# Designing a minibinder for a Trm112 family protein

The target is a Trm112 family protein from Nitrososphaerota.

Target sequence: MKRKLLDILACPMCKKHPLELIEIKTKNDEIVEGAIYCDTCERYFLIIEEIPVMLPDELRDKKQENEFLQKNKDSLPEKIIKQGKPWHL

Starting binder, the first template: KKKLELYYFKIKENEDGSGTYYVRAALYDLDENGEEELILISEAKASKKEAKKILKEMIKEKEEYVEENQ

Here is the predicted structure of the unmutated complex.
């Protein structure tokens, strides 16, 4: 994911822009793993394998996302890991 | 103001444990009231590996559109 993509991303639930970017892993100046956070609705959206997964809650994969959170819990802020919507550790 | 909507999720699990995935990239124009007008949309169904590749291409296409129309 290129950082400038954030300029055209909005929260799929509340349409808030801009969103906060949290970088976990970068390669060739692109984000491989990370999170995008909406401070209005307190939802996070994960960047997995260079892809920002920007889905409404009913389409999200809880198992995949919990695995990502567990893997990266030391690199993600508490507002995502302990309090993030729709689910957290 | 532009909004990019991205879908990437499994729609079918095959007998061998592989999956069929749906991918969609939709670019909207947002007015000051938050009302959406669809500008561009791309959709596909493919294996996990191919779906991921296709979605990255769709994202790049939409990014290039926005840069050309700023």
């Amino acid at each position: 994911m290129k950082r400038k993509l954030l300029d055209i991303l909005a929260c799929p639930m509340c349409k808030k822009h801009p969103l906060e970017l949290i970088e976990i892993k970068t390669k060739n100046d692109e984000i491989v793993e990370g999170a995008i956070y909406c401070d209005t609705c307190e939802r996070y959206f994960l960047i997995i394998e260079e892809i920002p997964v920007m889905l409404p809650d009913e389409l999200r994969d809880k198992k995949q996302e919990n695995e990502f959170l567990q893997k990266n819990k030391d690199s993600l802020p508490e507002k995502i890991i302990k309090q993030g919507k729709p689910w957290h550790l | 103001k532009k909004k990019l909507e991205l879908y990437y999720f499994k729609i079918k699990e095959n007998e061998d444990g592989s999956g069929t995935y749906y991918v969609r990239a939709a670019l909207y124009d947002l007015d000051e009231n938050g009302e959406e007008e669809l500008i561009l949309i791309s959709e596909a169904k493919a294996s996990k590996k191919e779906a991921k590749k296709i979605l990255k291409e769709m994202i790049k296409e939409k990014e290039e559109y926005v840069e050309e129309n700023q």

Every structure and binding outcome here is a computed prediction, not a laboratory measurement.

1. Q: The binder's Glu68, near the end of its helix, makes no lasting contact with the target. Could Glu68→Gln cost the binder some of its grip?

A: No, the predicted grip stays about as before, and the template is unchanged. Gln68 finds no steady partner either, so the charge here probably matters little.

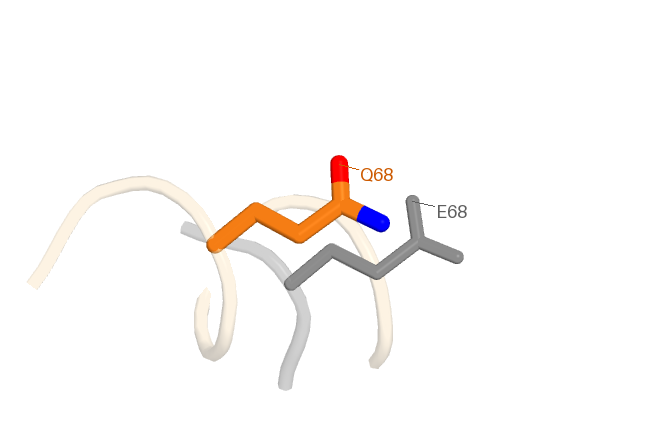
Glu68→Gln, with the old side chain gray and the new one orange; target residues are blue in close-ups, but none is near enough to appear here. Throughout, dashed lines are the polar contacts of just the one model drawn; the text follows the consensus of the predictions, so the two can differ.

2. Q: Next door, Glu67 forms a salt bridge with the target's Lys4. Would the Glu67→Tyr variant be a stronger or a weaker candidate?

A: Neither; it is predicted to be about equivalent, so the template stays. Tyr67 has no stable target contact, which suggests the salt bridge is dispensable. Elsewhere, binder Tyr8 meets target Ile51, while binder Leu6 leaves target Pro52.

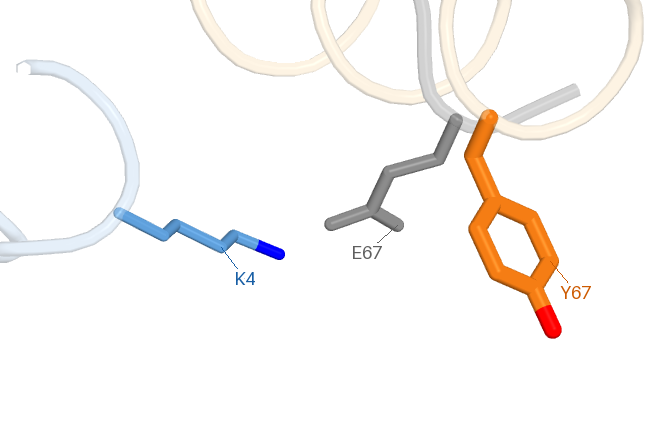
Glu67→Tyr beside the target's Lys4.

3. Q: Leu4, in the binder's first strand, rests against the target's Ile8 and Leu9 and shares a backbone hydrogen bond with Ile8. Does Leu4→Trp do anything to binding at all?

A: Yes, it greatly weakens predicted binding, and Leu4 stays. The variant cannot be placed reliably on the target. Tryptophan may be too bulky for a spot where the backbones must come close.

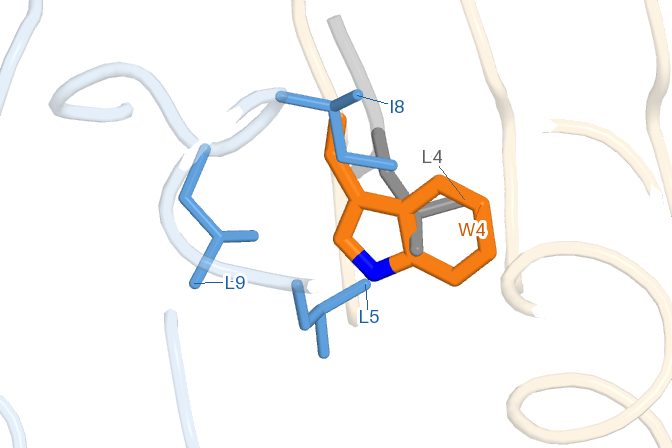
Leu4→Trp with the target's Leu5, Ile8 and Leu9.

4. Q: Further along that strand, Tyr8 only grazes the target's Leu55. Does Tyr8→Ile strengthen the binder's hold?

A: No, modelled binding gets weaker, and the substitution is dropped. No dependable bound arrangement emerges. Such a light contact hardly explains the loss, so the tyrosine may help shape the binder itself.

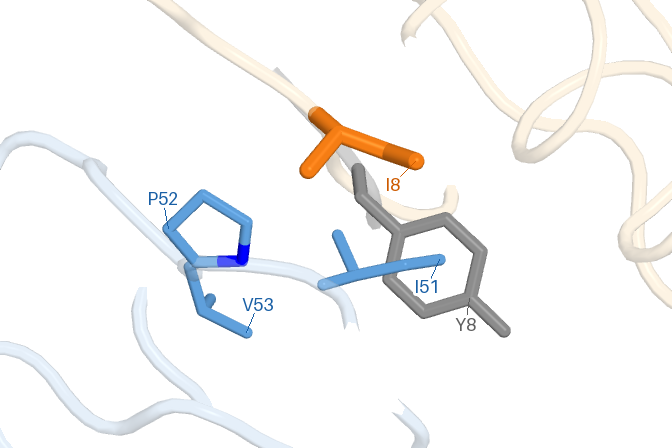
Tyr8→Ile with the target's Ile51, Pro52 and Val53.

5. Q: The neighbouring Tyr7 lies against the target's Leu55 and Pro56. Could Tyr7→Val cost the binder some grip?

A: Yes, the predicted grip loosens, so Tyr7 remains. The binder's placement becomes uncertain. Valine suits a strand, but is probably too short to cover this nonpolar patch as a ring does.

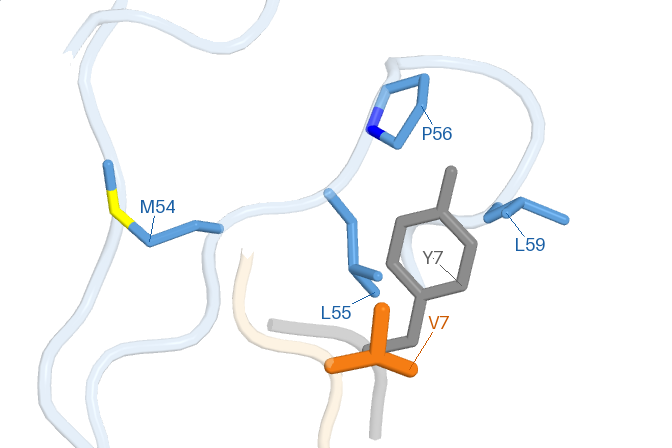
Tyr7→Val with the target's Met54, Leu55, Pro56 and Leu59.

6. Q: Phe9, also in the first strand, contacts the target's Leu59. Would Phe9→Tyr make a stronger or a weaker candidate?

A: Stronger, the prediction says, and this design becomes the template. Tyr9 touches the target's Leu55 as well as Leu59. Binder Lys1 gains a hydrogen bond to target His17, binder Tyr8 settles against target Ile51, and binder Leu6 trades target Pro52 for Leu9. Tyrosine keeps the ring and adds a hydroxyl, which may extend its reach and adjust how the whole strand sits.

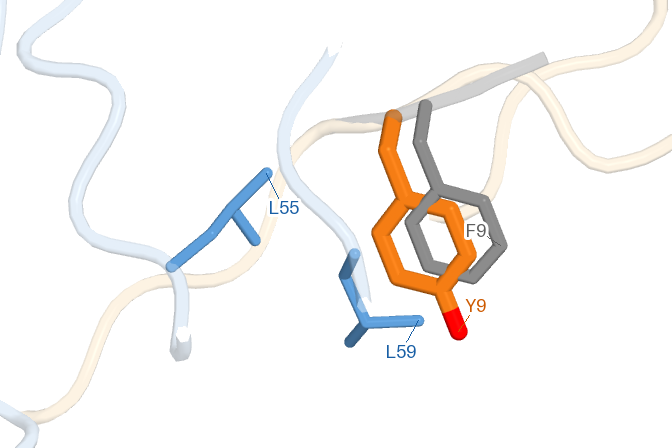
Phe9→Tyr beside the target's Leu55 and Leu59.

7. Q: Tyr9 now spans the target's Leu55 and Leu59, while Ser47, in a binder loop, has no regular target partner. Does Tyr9→Asn/Ser47→Pro do anything to binding?

A: Yes, it weakens computed binding, and neither substitution is kept. Asn9 only brushes the leucines, Pro47 makes no lasting contact, and binder Lys1 loses its hydrogen bond to target His17. The missing ring is a plausible cause, though this design alone cannot separate the substitutions.

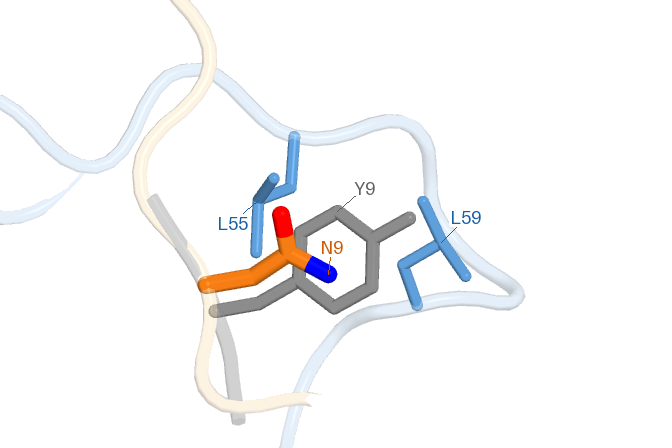
Tyr9→Asn, from the paired substitution, with the target's Leu55 and Leu59.

8. Q: Does Tyr9→Asn alone, replacing the ring that covers the target's Leu55 and Leu59, strengthen the hold?

A: No, predicted binding gets much weaker, and the template keeps Tyr9. The variant has no trustworthy position on the target. A small polar amide is probably a poor partner for leucines. Pro47 may have softened the loss in the previous design, though the contacts do not show how.

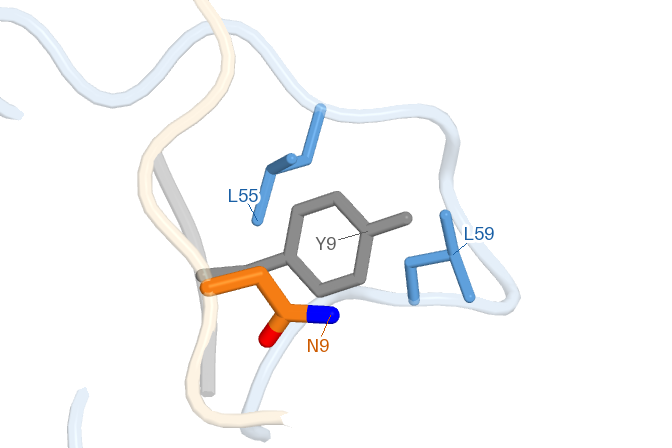
Tyr9→Asn alone, with the target's Leu55 and Leu59.

9. Q: On the binder's helix, Lys56 leans on the target's Glu50 and Ile51 and forms a salt bridge with Glu50, while Glu67 pairs with the target's Lys4. Could Lys56→Leu/Glu67→Asn cost some grip?

A: Yes, the modelled grip loosens, and the pair is set aside. Leu56 keeps Ile51 but loses Glu50, and Asn67 scarcely reaches Lys4. Binder Lys1 also loses its hydrogen bond to target His17, and binder Leu6 leaves target Leu9. Since position 67 tolerated tyrosine, the loss of Lys56 is the likelier cause, but it is not tested alone.

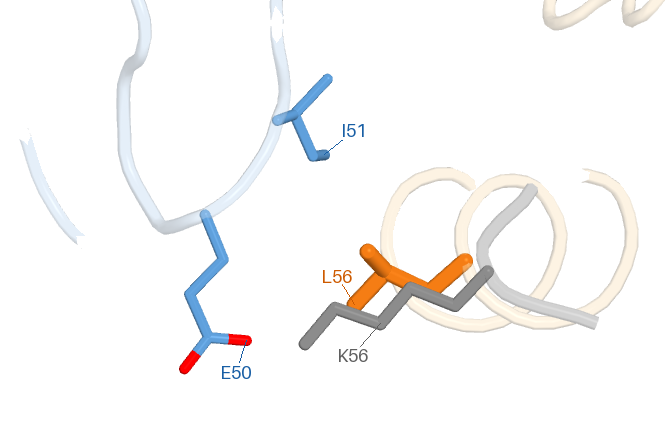
Lys56→Leu with the target's Glu50 and Ile51.

10. Q: Back where the binder's Tyr9 meets the target's Leu55 and Leu59, would Tyr9→Ser give a stronger or a weaker candidate?

A: Far weaker, by prediction, so Tyr9 stays. The bound arrangement is too uncertain to read contacts from. Like asparagine, serine presumably lacks the broad nonpolar face that these leucines favor.

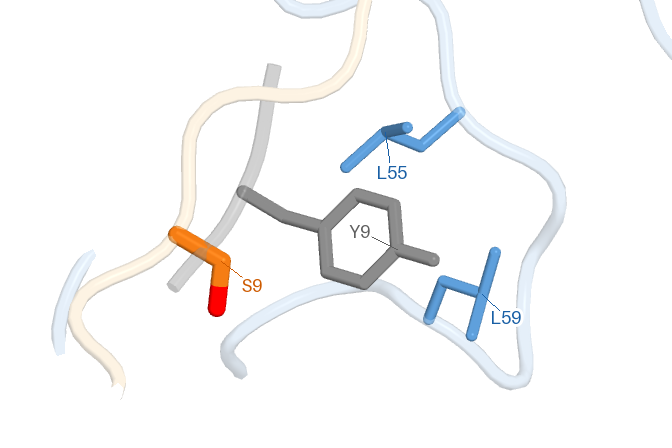
Tyr9→Ser with the target's Leu55 and Leu59.

11. Q: The binder's own Leu55, on its helix, sits against the target's Ile51. Does Leu55→Ile do anything to binding at all?

A: Yes, it strengthens predicted binding, and Ile55 joins Tyr9 in the template. Ile55 still contacts Ile51, while binder Lys1 gives up its hydrogen bond to target His17 and binder Leu6 parts from target Leu9. Those contacts do not explain the gain. Isoleucine branches closer to the backbone and may simply fit more snugly.

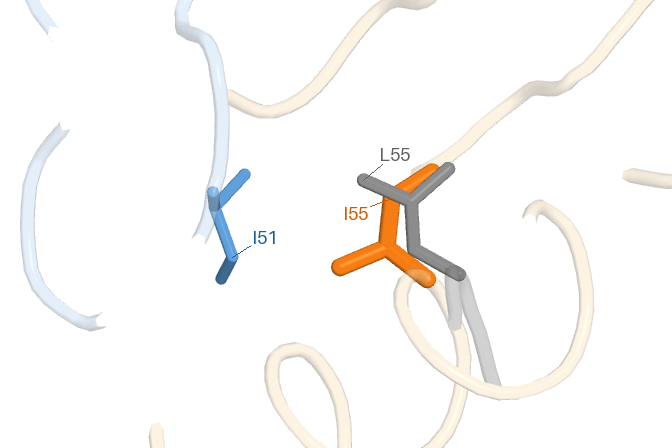
The binder's Leu55→Ile beside the target's Ile51.

12. Q: In this template, the binder's Tyr8 also rests on the target's Ile51. Does Tyr8→Phe strengthen the hold?

A: No, computed binding gets much weaker, and Tyr8 is retained. Phe8 still meets Ile51. Binder Leu4 and Leu6 gain contact with target Leu9, and Leu6 with target Met54, but binder Tyr7 loses target Leu59. Only a hydroxyl has been removed, so it may help position the strand, which would also fit the earlier loss with isoleucine.

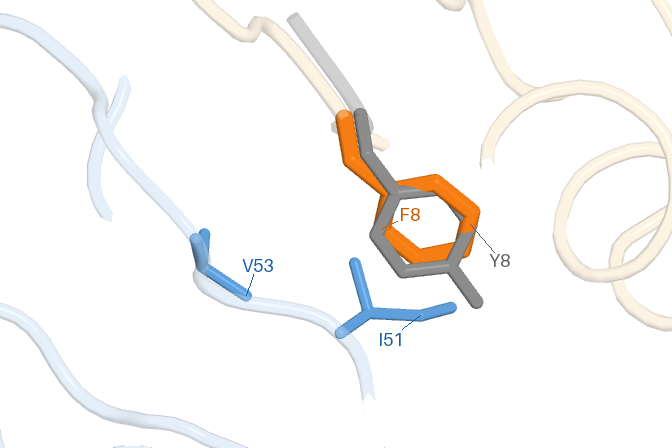
Tyr8→Phe with the target's Ile51 and Val53.

13. Q: The template's Tyr7 stretches across the target's Leu55, Pro56 and Leu59. Could Tyr7→Asp cost the binder some grip?

A: Yes, the grip is expected to loosen, and the template stands. Asp7 retains only Leu55. A short, charged side chain seems ill suited to this oily patch, and the valine result suggests that size matters too.

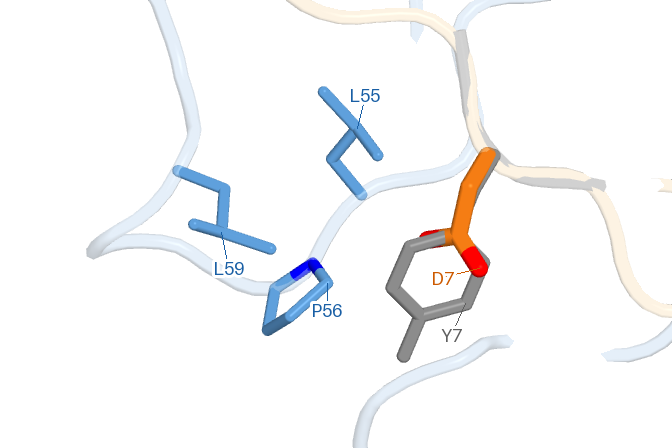
Tyr7→Asp with the target's Leu55, Pro56 and Leu59.

14. Q: Glu63, on the binder's helix, lies against the target's Leu5. Would Glu63→Lys be a stronger or a weaker candidate?

A: Much weaker in the prediction, so Glu63 stays. Lys63 still touches Leu5, but binder Glu67 loses its salt bridge to target Lys4. Binder Leu4 and Leu6 pick up target Leu9 and Met54 respectively, and binder Lys48 forms a salt bridge with target Glu49, evidently without compensating. The target's Lys2 and Lys4 may repel the new positive charge.

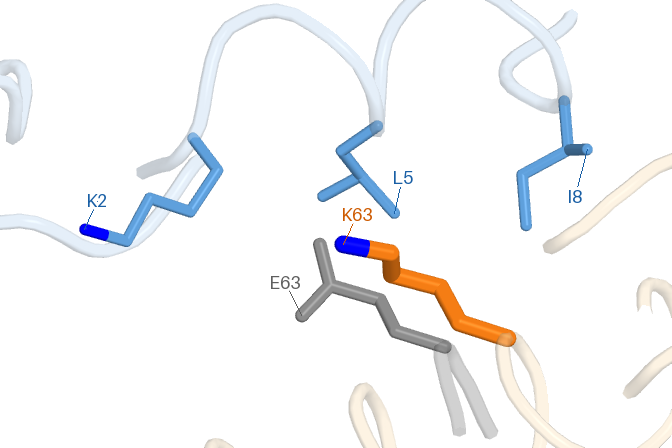
Glu63→Lys with the target's Lys2, Leu5 and Ile8.

15. Q: The binder's Lys2 just skims the target's Ile8, and its Tyr9 covers the target's Leu55 and Leu59. Does Lys2→Leu/Tyr9→Asn do anything to binding?

A: Yes, it sharply weakens modelled binding, and neither substitution is adopted. Leu2 still only skims Ile8, and Asn9 holds Leu55 but not Leu59, although binder Leu4 gains target Leu9. The loss echoes that of Tyr9→Asn alone, leaving the effect of Leu2 unknown.

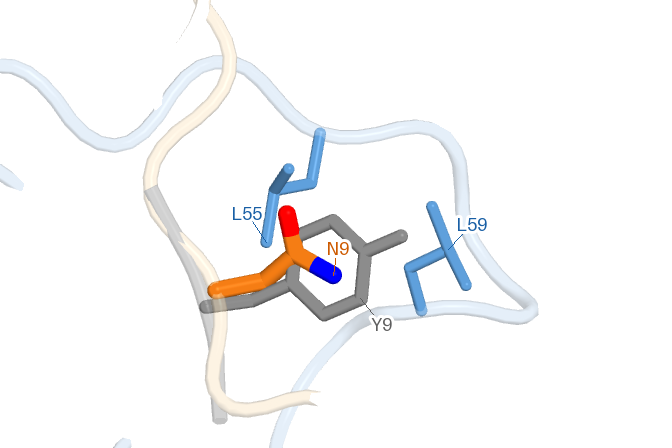
Tyr9→Asn in this design, with the target's Leu55 and Leu59.

16. Q: Ile59, midway along the binder's helix, presses on the target's Leu5. Does Ile59→Arg strengthen the hold?

A: No, predicted binding gets far weaker, and Ile59 is kept. The variant finds no convincing placement. Arginine probably forces a long, charged side chain into a spot suited to a compact hydrophobic one.

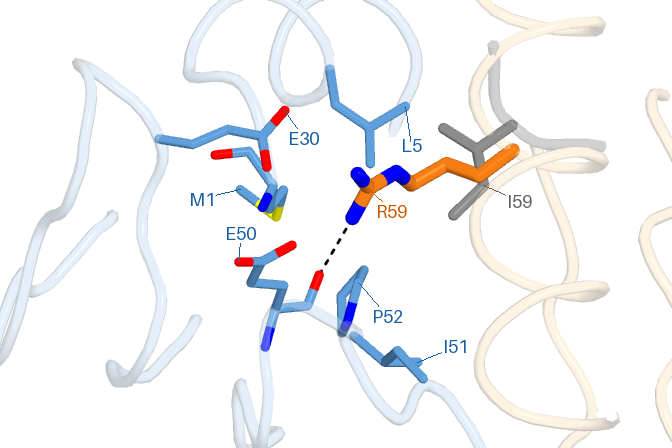
Ile59→Arg with the target's Met1, Leu5, Glu30, Glu50, Ile51 and Pro52.

17. Q: Lys1, at the start of the binder, makes only glancing contact with the target's His17. Could Lys1→Gln cost some grip?

A: No, the computed grip stays much as before, and so the template keeps Lys1. Gln1 lightly touches the target's Asp7 and His17, suggesting that this end of the chain contributes little.

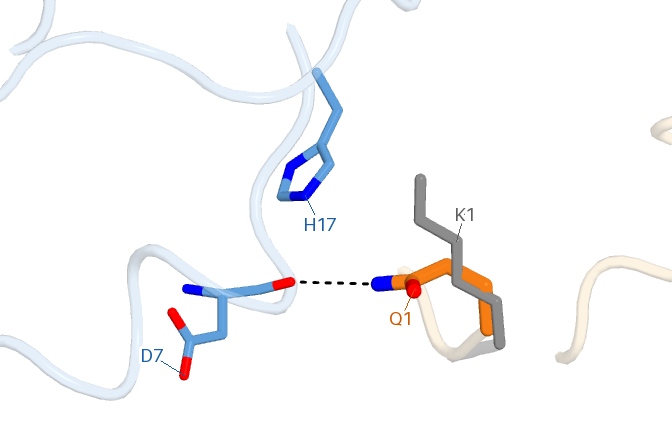
Lys1→Gln with the target's Asp7 and His17.

18. Q: Neither Glu35, in the binder's third strand, nor Lys49, in its helix, has a persistent target contact. Would Glu35→Asn/Lys49→Glu make a stronger or a weaker candidate?

A: Stronger, according to the prediction, and both substitutions enter the template. Neither new residue engages the target steadily, so direct contacts offer no explanation. The altered charges might help the binder's own fold, but neither substitution can be credited separately.

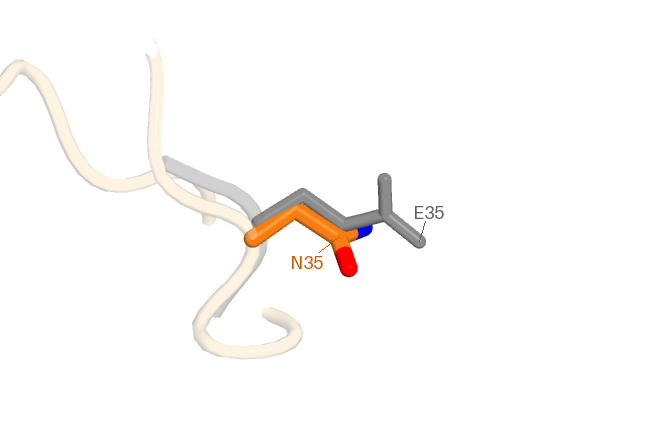
Glu35→Asn, with no target residue near enough to be shown.

The best design is design 18, which carries Phe9→Tyr/Glu35→Asn/Lys49→Glu/Leu55→Ile. It is predicted to bind far better than the starting binder, and its interface is modelled with confidence.

Final sequence: KKKLELYYYKIKENEDGSGTYYVRAALYDLDENGNEELILISEAKASKEEAKKIIKEMIKEKEEYVEENQ

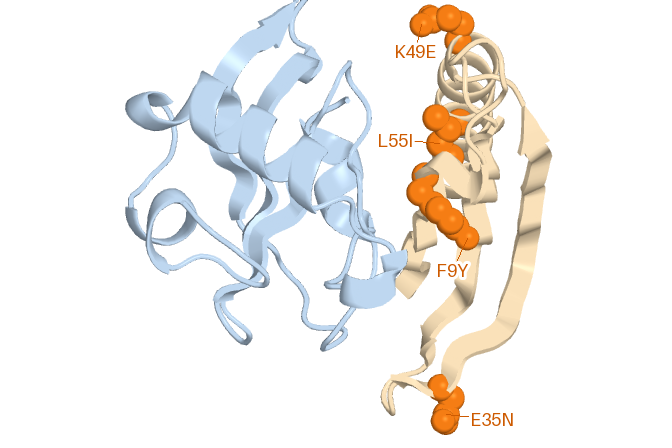
The final complex, with the target pale blue, the binder pale orange and the side chains that differ from the start as orange spheres.

The predictions favor a binder that covers this target's hydrophobic surface with a strand and a helix. On the strand, Lys3 rests on target Ala10, and Leu4 meets target Ile8 through both packing and a backbone hydrogen bond. Tyrosine is the best residue tried at binder positions 7, 8 and 9: Tyr7 and Tyr9 cover the target's Leu55 and Leu59, while Tyr8 lies against its Ile51.

On the helix, they favor isoleucine at binder positions 55 and 59, against target Ile51 and Leu5 respectively, with complementary charges nearby. The binder's Lys52 and Lys56 flank target Ile51 and form salt bridges with target Glu49 and Glu50, while its Glu63 sits on target Leu5 near the target's basic N-terminus. Away from the interface, binder Asn35 and Glu49 are favored as a pair, and positions 1, 67 and 68 tolerate the substitutions tried singly.

In the binder, the predictions argue against tryptophan's bulk at position 4, small side chains at 7 or 9, and positive charge at 59 or 63. They also counsel against replacing Tyr8, even with a residue as similar as phenylalanine.